Designing a minibinder against an archaeal NusA-like factor

The target was an archaeal NusA-like transcription termination signal-binding factor, possibly a single domain: MMEKQKTVYDLELIKIINLFENITKARVKDAFYMKEVLTFIVFEGDMFKALGKNLVNLHRIEELLKKKVKIVEFNNDLVKFTANLIFPYKVKSITVEDKIVTIIDDDTKTKGLIIGAKAQNLRQYESVVKKYFDIEEIKVV

The starting binder had 65 residues: NPEEDEYWGMFDLSAAEALAKWVKERGLSPEQMMEMVREHRKYVPPKYRAQYDAFAKRLEELLNQ

Structure prediction before any mutation:
């Protein structure tokens, strides 16, 4: 059943979050998959704790989980958080007006990667940002 | 505090070299790394500020090469 399968996924993510926190001692604010990359949002100030000296924690977590891992530091500044969330894609600018976040770049390939097939990536970025900020939409231009 | 000393003591010159290598190997933004390091300075206890600033300076030098 769809509901049962969805519940199992949520429980597995909770176990992964606990493992991450136990290894790193960093505080996880959120976690989700972006395609096949497991993404952790850590609270502001915990980025280097999550990485560990000489990236030891990051490498250990990737080895234990057999997955690529991305760590995003939360920031109370909407523009900074959005920039952190779309990393490693560097864009020309990010602006906010009337609850609309606009990601601006000249490179069509970069914009395509941020948007993703059928806007899948963009909608997920939107969903994550909406958890923490009062926004209506993220646009890529 | 031994846990505090362990944490802040990790920001040394060898850590700067490891971070710079990681940034370059993964194709990460040097500018975003330095912004992260500068923002994190606000948490540095006085005892570790000189060490942290040396770490940050070394990292910036390596990222500019």
């Amino acid at each position: 059943m769809m509901e049962k399968q969805k519940t199992v996924y949520d429980l597995e993510l909770i176990k992964i979050i606990n493992l991450f926190e136990n290894i790193t001692k960093a505080r996880v604010k959120d976690a989700f998959y972006m395609k096949e990359v497991l993404t952790f949002i850590v609270f502001e100030g915990d980025m280097f704790k999550a990485l560990g000296k000489n990236l030891v924690n990051l490498h250990r977590i990737e080895e234990l989980l057999k997955k690529k891992v991305k760590i995003v530091e939360f920031n109370n500044d909407l523009v900074k958080f959005t920039a952190n969330l779309i990393f490693p894609y560097k864009v020309k600018s990010i602006t906010v007006e009337d609850k609309i976040v606009t990601i601006i770049d000249d490179d069509t390939k970069t914009k395509g990667l941020i948007i993703g097939a059928k806007a899948q990536n963009l909608r997920q970025y939107e969903s994550v940002v909406k958890k923490y900020f009062d926004i209506e939409e993220i646009k890529v231009v | 505090n031994p846990e505090e000393d362990e944490y802040w003591g990790m920001f040394d010159l060898s850590a700067a070299e490891a971070l710079a290598k990681w940034v370059k190997e993964r194709g990460l933004s040097p500018e975003q790394m330095m912004e992260m390091v500068r923002e994190h300075r606000k948490y540095v206890p006085p005892k570790y500020r000189a060490q942290y600033d040396a770490f940050a300076k070394r990292l910036e030098e390596l990222l500019n090469q």

The site centred on target Phe48, contacted by binder Met10, Phe11, Met33, Val37 and His40. Binder Trp22 lay against target Leu51, Leu55 and Leu58, while binder Leu28 and Gln32 met target Phe87. No experiments stand behind these structures or outcomes; all are predictions. Each mutant carried swaps in the reference, the best binder so far.

Mutant 1. Bearing methionine 10 to serine, aspartate 12 to threonine, proline 30 to alanine and valine 44 to alanine, the binder was predicted to bind far less strongly. It could not be placed reliably. Losing Asp12's salt bridge to target Lys53 was one possible cause.

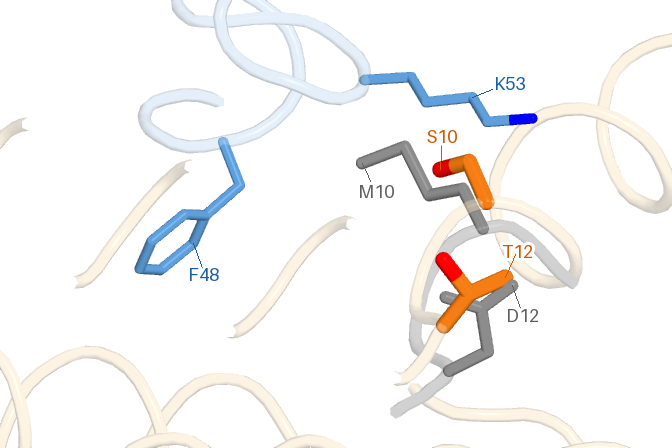
Methionine 10 to serine and aspartate 12 to threonine near target Phe48 and Lys53, with old side chains gray, new ones orange and target residues blue. Each close-up shows one of several predicted models, with close polar atoms joined by dashes; the text goes by what most predictions agree on, which may be fewer bonds.

Mutant 2. Under serine 29 to aspartate, the modelled interface became neither clearly stronger nor weaker. This loop position went from grazing target Phe87 and Lys90 to resting against Lys90, without forming a salt bridge. The swap was not kept.

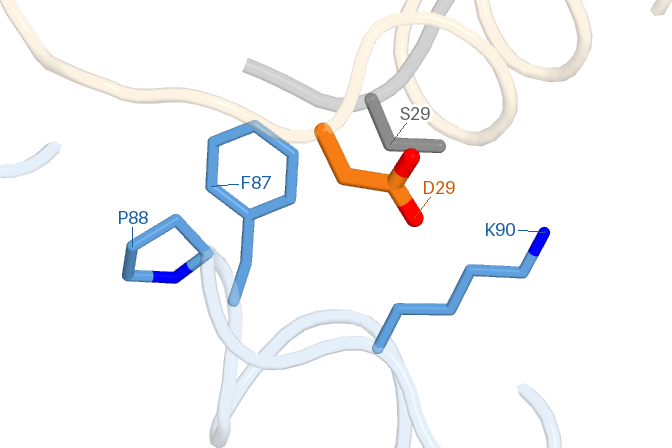
Serine 29 to aspartate near target Phe87, Pro88 and Lys90.

Mutant 3. Alanine 18 to tyrosine, glutamate 31 to tryptophan, glutamate 39 to tyrosine and tyrosine 43 to histidine were predicted to weaken binding. No dependable arrangement emerged. Crowding where Ala18 had met target Asn54, or losing Glu39's salt bridge to target Lys80, may have contributed.

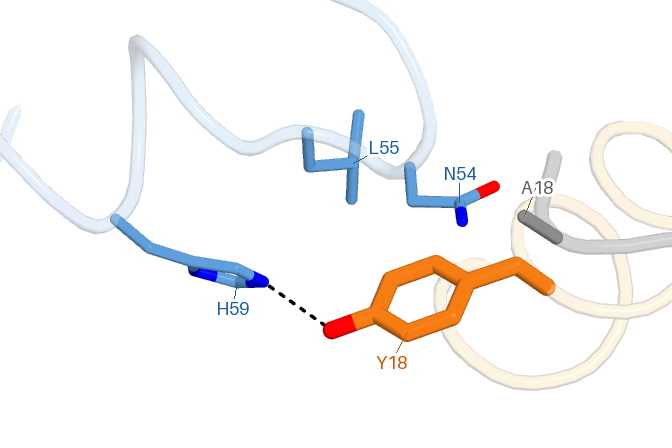
Alanine 18 to tyrosine near target Asn54, Leu55 and His59.

Mutant 4. Bearing arginine 49 to lysine, the binder was expected to bind about as strongly. Neither side chain, on helix 4, steadily touched the target, and the reference stood.

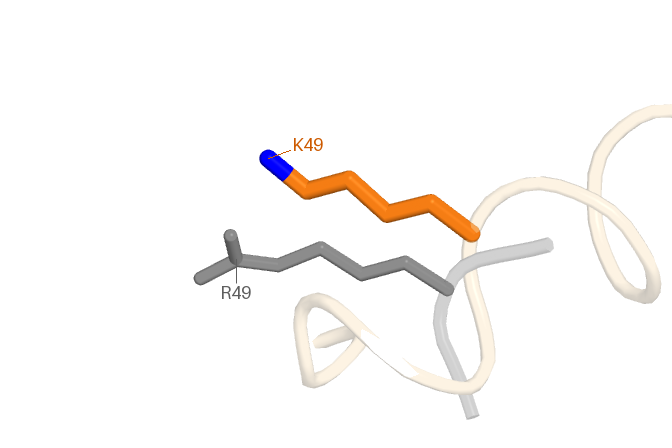
Arginine 49 to lysine, with no target residue near enough to draw.

Mutant 5. Under arginine 26 to isoleucine, glutamate 31 to aspartate, glutamate 39 to tryptophan and lysine 42 to proline, the predicted interface became far weaker. Its geometry was uncertain. Binder Arg26, Glu39 and Lys42 had formed salt bridges with target Glu62, Lys80 and Glu44, respectively. Those binder charges vanished, and proline may also have disturbed helix 3.

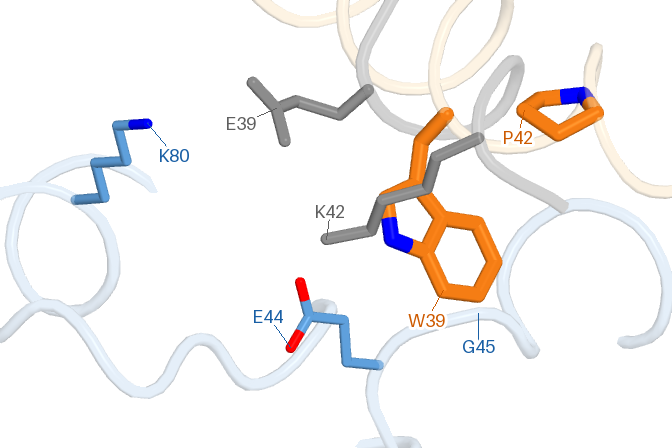
Glutamate 39 to tryptophan and lysine 42 to proline near target Glu44, Gly45 and Lys80.

Mutant 6. Phenylalanine 11 to leucine was predicted to weaken binding greatly. The loop's phenylalanine had rested on target Phe48, and without it the binder found no convincing position. Leucine is also hydrophobic, so the ring's size or flat shape probably mattered.

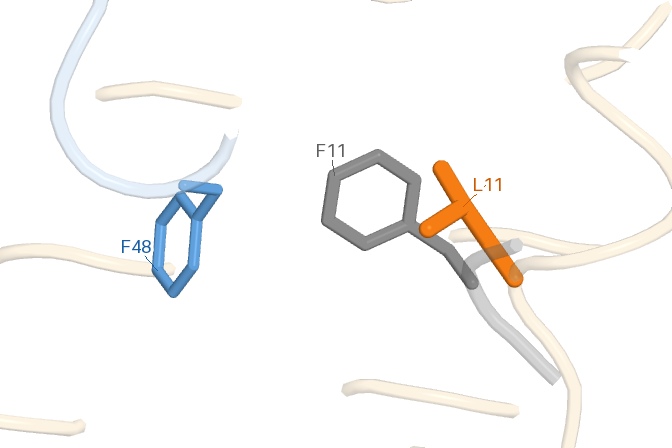
Phenylalanine 11 to leucine near target Phe48, with the mutant overlaid on the reference pose.

Mutant 7. Bearing alanine 15 to lysine, leucine 28 to methionine, glutamate 35 to lysine and histidine 40 to lysine, the binder was predicted to bind far less strongly. The new contacts were unresolved. Reversing Glu35's charge may have repelled its partner, target Lys80, and His40's ring was no longer available to target Gly45 and Phe48.

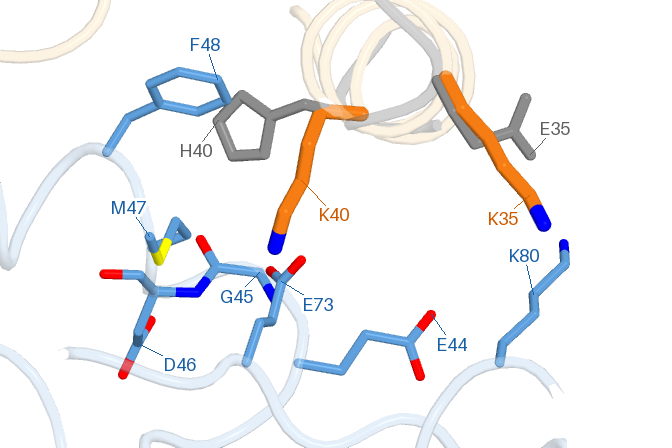
Histidine 40 and glutamate 35 to lysine near target Gly45, Phe48 and Lys80, overlaid on the reference pose.

Mutant 8. Under aspartate 12 to lysine, the computed interface became weaker. No trustworthy placement remained. The loop's aspartate had paired with target Lys53, so the swap probably replaced attraction with repulsion.

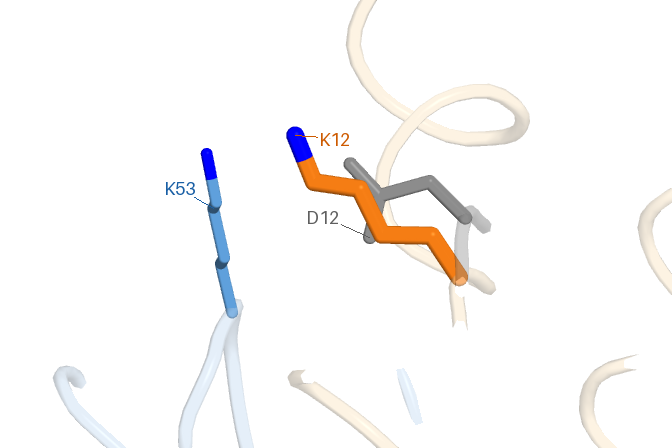
Aspartate 12 to lysine near target Lys53.

Mutant 9. Alanine 15 to tyrosine was predicted to strengthen binding. Alanine, on helix 2, had only brushed target Asn54. Tyrosine lay against target Phe48, Lys53 and Asn54 and hydrogen-bonded to the backbone of target Gly52, while its own backbone bonded to Asn54. The ring apparently filled unused space, outweighing a new approach between like charges, binder Arg26 and target Lys68. This mutant became the reference.

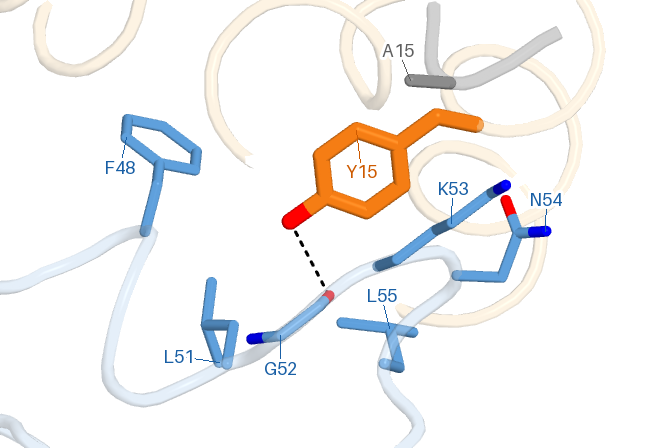
Alanine 15 to tyrosine near target Phe48, Gly52, Lys53 and Asn54.

Mutant 10. Bearing tyrosine 7 to arginine, glutamate 31 to methionine, glutamine 32 to alanine and valine 37 to isoleucine, the binder was expected to bind far less strongly. In the reference, Tyr7 and Val37 had touched target Phe48, Gln32 had met target Phe87, and Glu31 had paired with target Lys90. Disturbing any of these could have hurt, but the mutant gave no reliable complex.

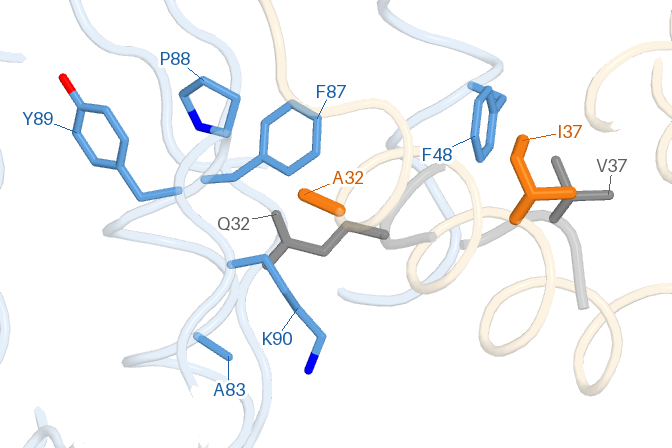
Glutamine 32 to alanine and valine 37 to isoleucine near target Phe48 and Phe87.

Mutant 11. Under leucine 28 to methionine, serine 29 to aspartate, glutamine 32 to histidine and tyrosine 43 to arginine, the modelled interface became far stronger. Met28 reached target Pro88 as well as Phe87. Asp29 touched target Lys90 and made a backbone-to-backbone hydrogen bond with Pro88. His32, on helix 3, kept Phe87 and added target Ala83 and Asn84, hydrogen-bonding to the latter. Arg43 stayed against target Gly45, although target Glu44 lost its bonds to binder positions 42 and 43. Broader packing around Phe87 plausibly explained the gain, but no single swap could be credited. All four entered the reference.

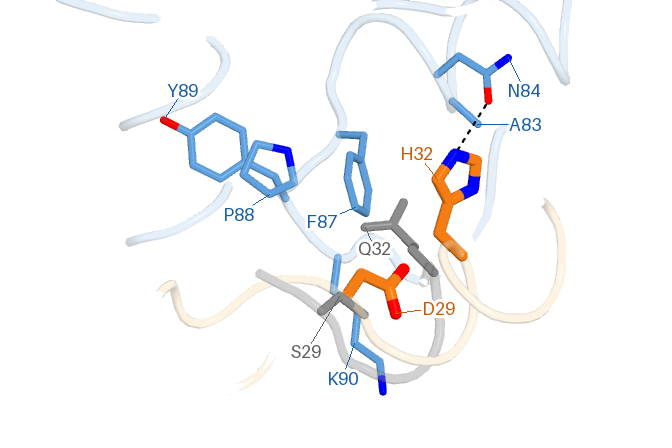
Glutamine 32 to histidine and serine 29 to aspartate near target Asn84, Phe87, Pro88 and Lys90.

Mutant 12. Serine 14 to tyrosine, tyrosine 15 to phenylalanine, methionine 28 to serine and methionine 36 to arginine were predicted to leave binding roughly unchanged. Tyr14 hardly reached the target. Phe15 lacked the bond to target Gly52 but lay against target Phe48, Asn54 and Leu55. Ser28 retained only target Phe87, Arg36 only target Met47, and binder Asp29 lost its backbone bond. The contacts did not explain why these losses cost so little. The reference stood.

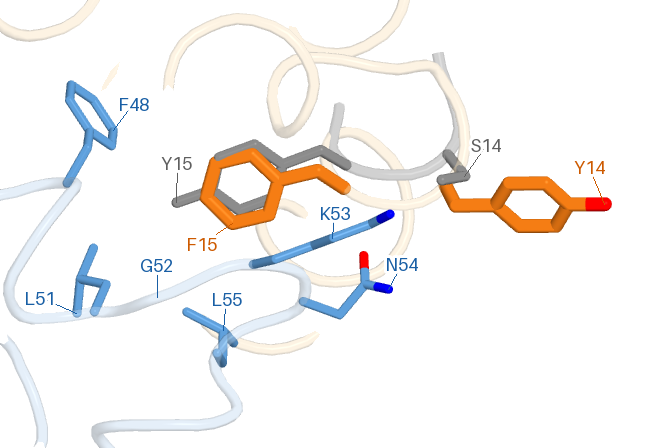
Tyrosine 15 to phenylalanine and serine 14 to tyrosine near target Phe48, Asn54 and Leu55.

Mutant 13. Bearing methionine 10 to serine, proline 30 to alanine and glutamine 65 to glutamate, the binder was predicted to bind more strongly. Ser10, on helix 1, kept target Lys53 but left Phe48, while positions 30 and 65 still made no steady contact. The benefit may have been indirect: binder Tyr7 gained packing with target Phe48 and a hydrogen bond to target Lys49's backbone, and binder Glu31 paired with target Lys90. All three swaps entered the reference. Two had appeared in mutant 1, suggesting that its loss arose at position 12 or 44, although the background differed.

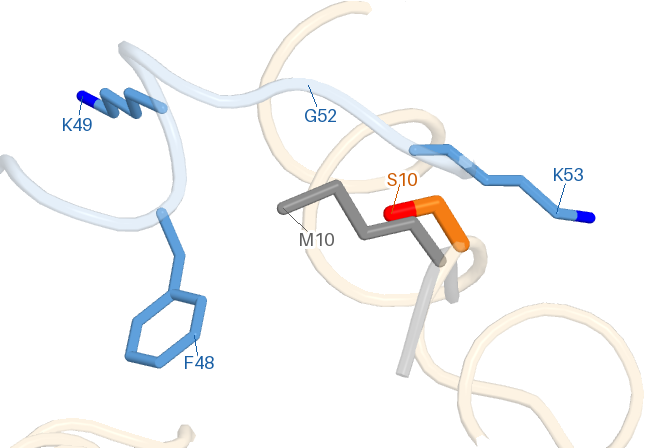
Methionine 10 to serine near target Phe48, Lys49 and Lys53.

Mutant 14. Under tyrosine 15 to histidine, alanine 18 to tryptophan and valine 37 to threonine, the computed interface became far weaker. The binder moved to another surface, with His15 against target Lys15 and Asn18, and Trp18 against target Ile14, Ile17 and Asn18. Perhaps tryptophan did not fit beside target Asn54, or polar threonine suited target Phe48 poorly.

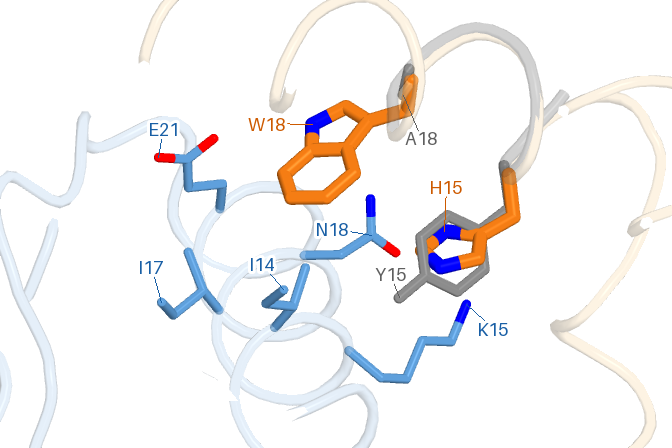
Tyrosine 15 to histidine and alanine 18 to tryptophan near target Ile14, Lys15, Ile17 and Asn18, with the reference overlaid on the mutant's pose.

Mutant 15. Serine 14 to isoleucine, histidine 40 to valine and arginine 43 to histidine were predicted to weaken binding greatly. The binder's placement became doubtful. His40 had touched target Phe48 and Arg43 target Gly45, and the shorter replacements may have failed to reach them.

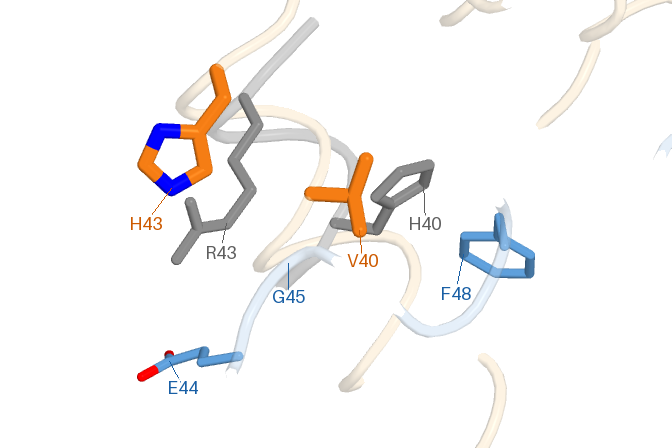
Histidine 40 to valine and arginine 43 to histidine near target Glu44, Gly45 and Phe48.

Mutant 16. Bearing aspartate 29 to tyrosine, the binder was expected to bind far less strongly. Tyrosine still touched target Phe87 and Lys90, but the backbone bond to target Pro88 disappeared, and binder Arg26 approached target Lys68. Mutants 12 and 9, respectively, had tolerated those changes, so a poor fit of the bulky ring in this loop may have mattered too.

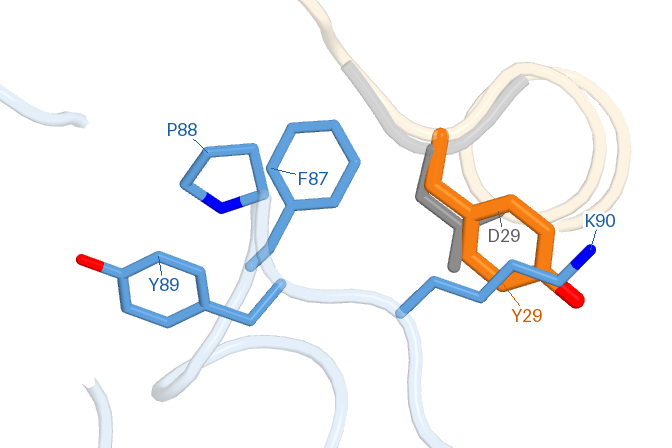
Aspartate 29 to tyrosine near target Phe87, Pro88 and Lys90.

The best design was mutant 13, which also carried the swaps of mutants 9 and 11 and was predicted to bind far more strongly than the start: NPEEDEYWGSFDLSYAEALAKWVKERGMDAEHMMEMVREHRKRVPPKYRAQYDAFAKRLEELLNE

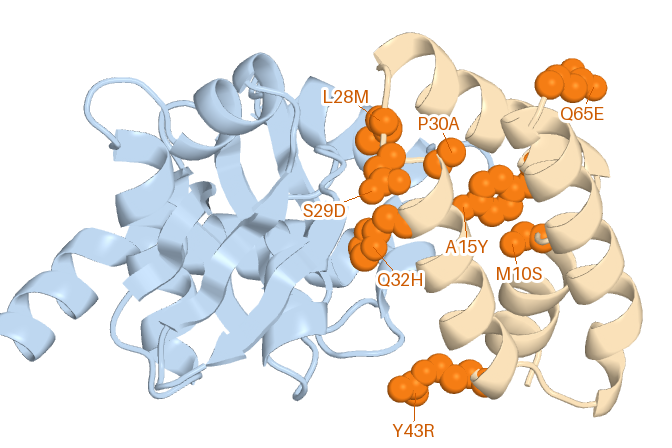
The final complex, with the target pale blue, the binder pale orange and side chains changed from the start as orange spheres.

Overall, the predictions favored surrounding target Phe48 with binder Tyr7, Phe11, Met33, Met36, Val37 and His40, while the unvaried Trp22 covered the target's leucines. They favored an acid at binder position 12 facing target Lys53, and tyrosine, or possibly phenylalanine, at 15 beside target Asn54. Around target Phe87, they favored flexible Met28, compact Asp29 and hydrogen-bonding His32, introduced together with Arg43. They disfavored leucine at binder position 11, lysine at 12 and tyrosine at 29. Less certainly, since the swaps came in groups, they argued against bulky rings at 18 and against replacing His40.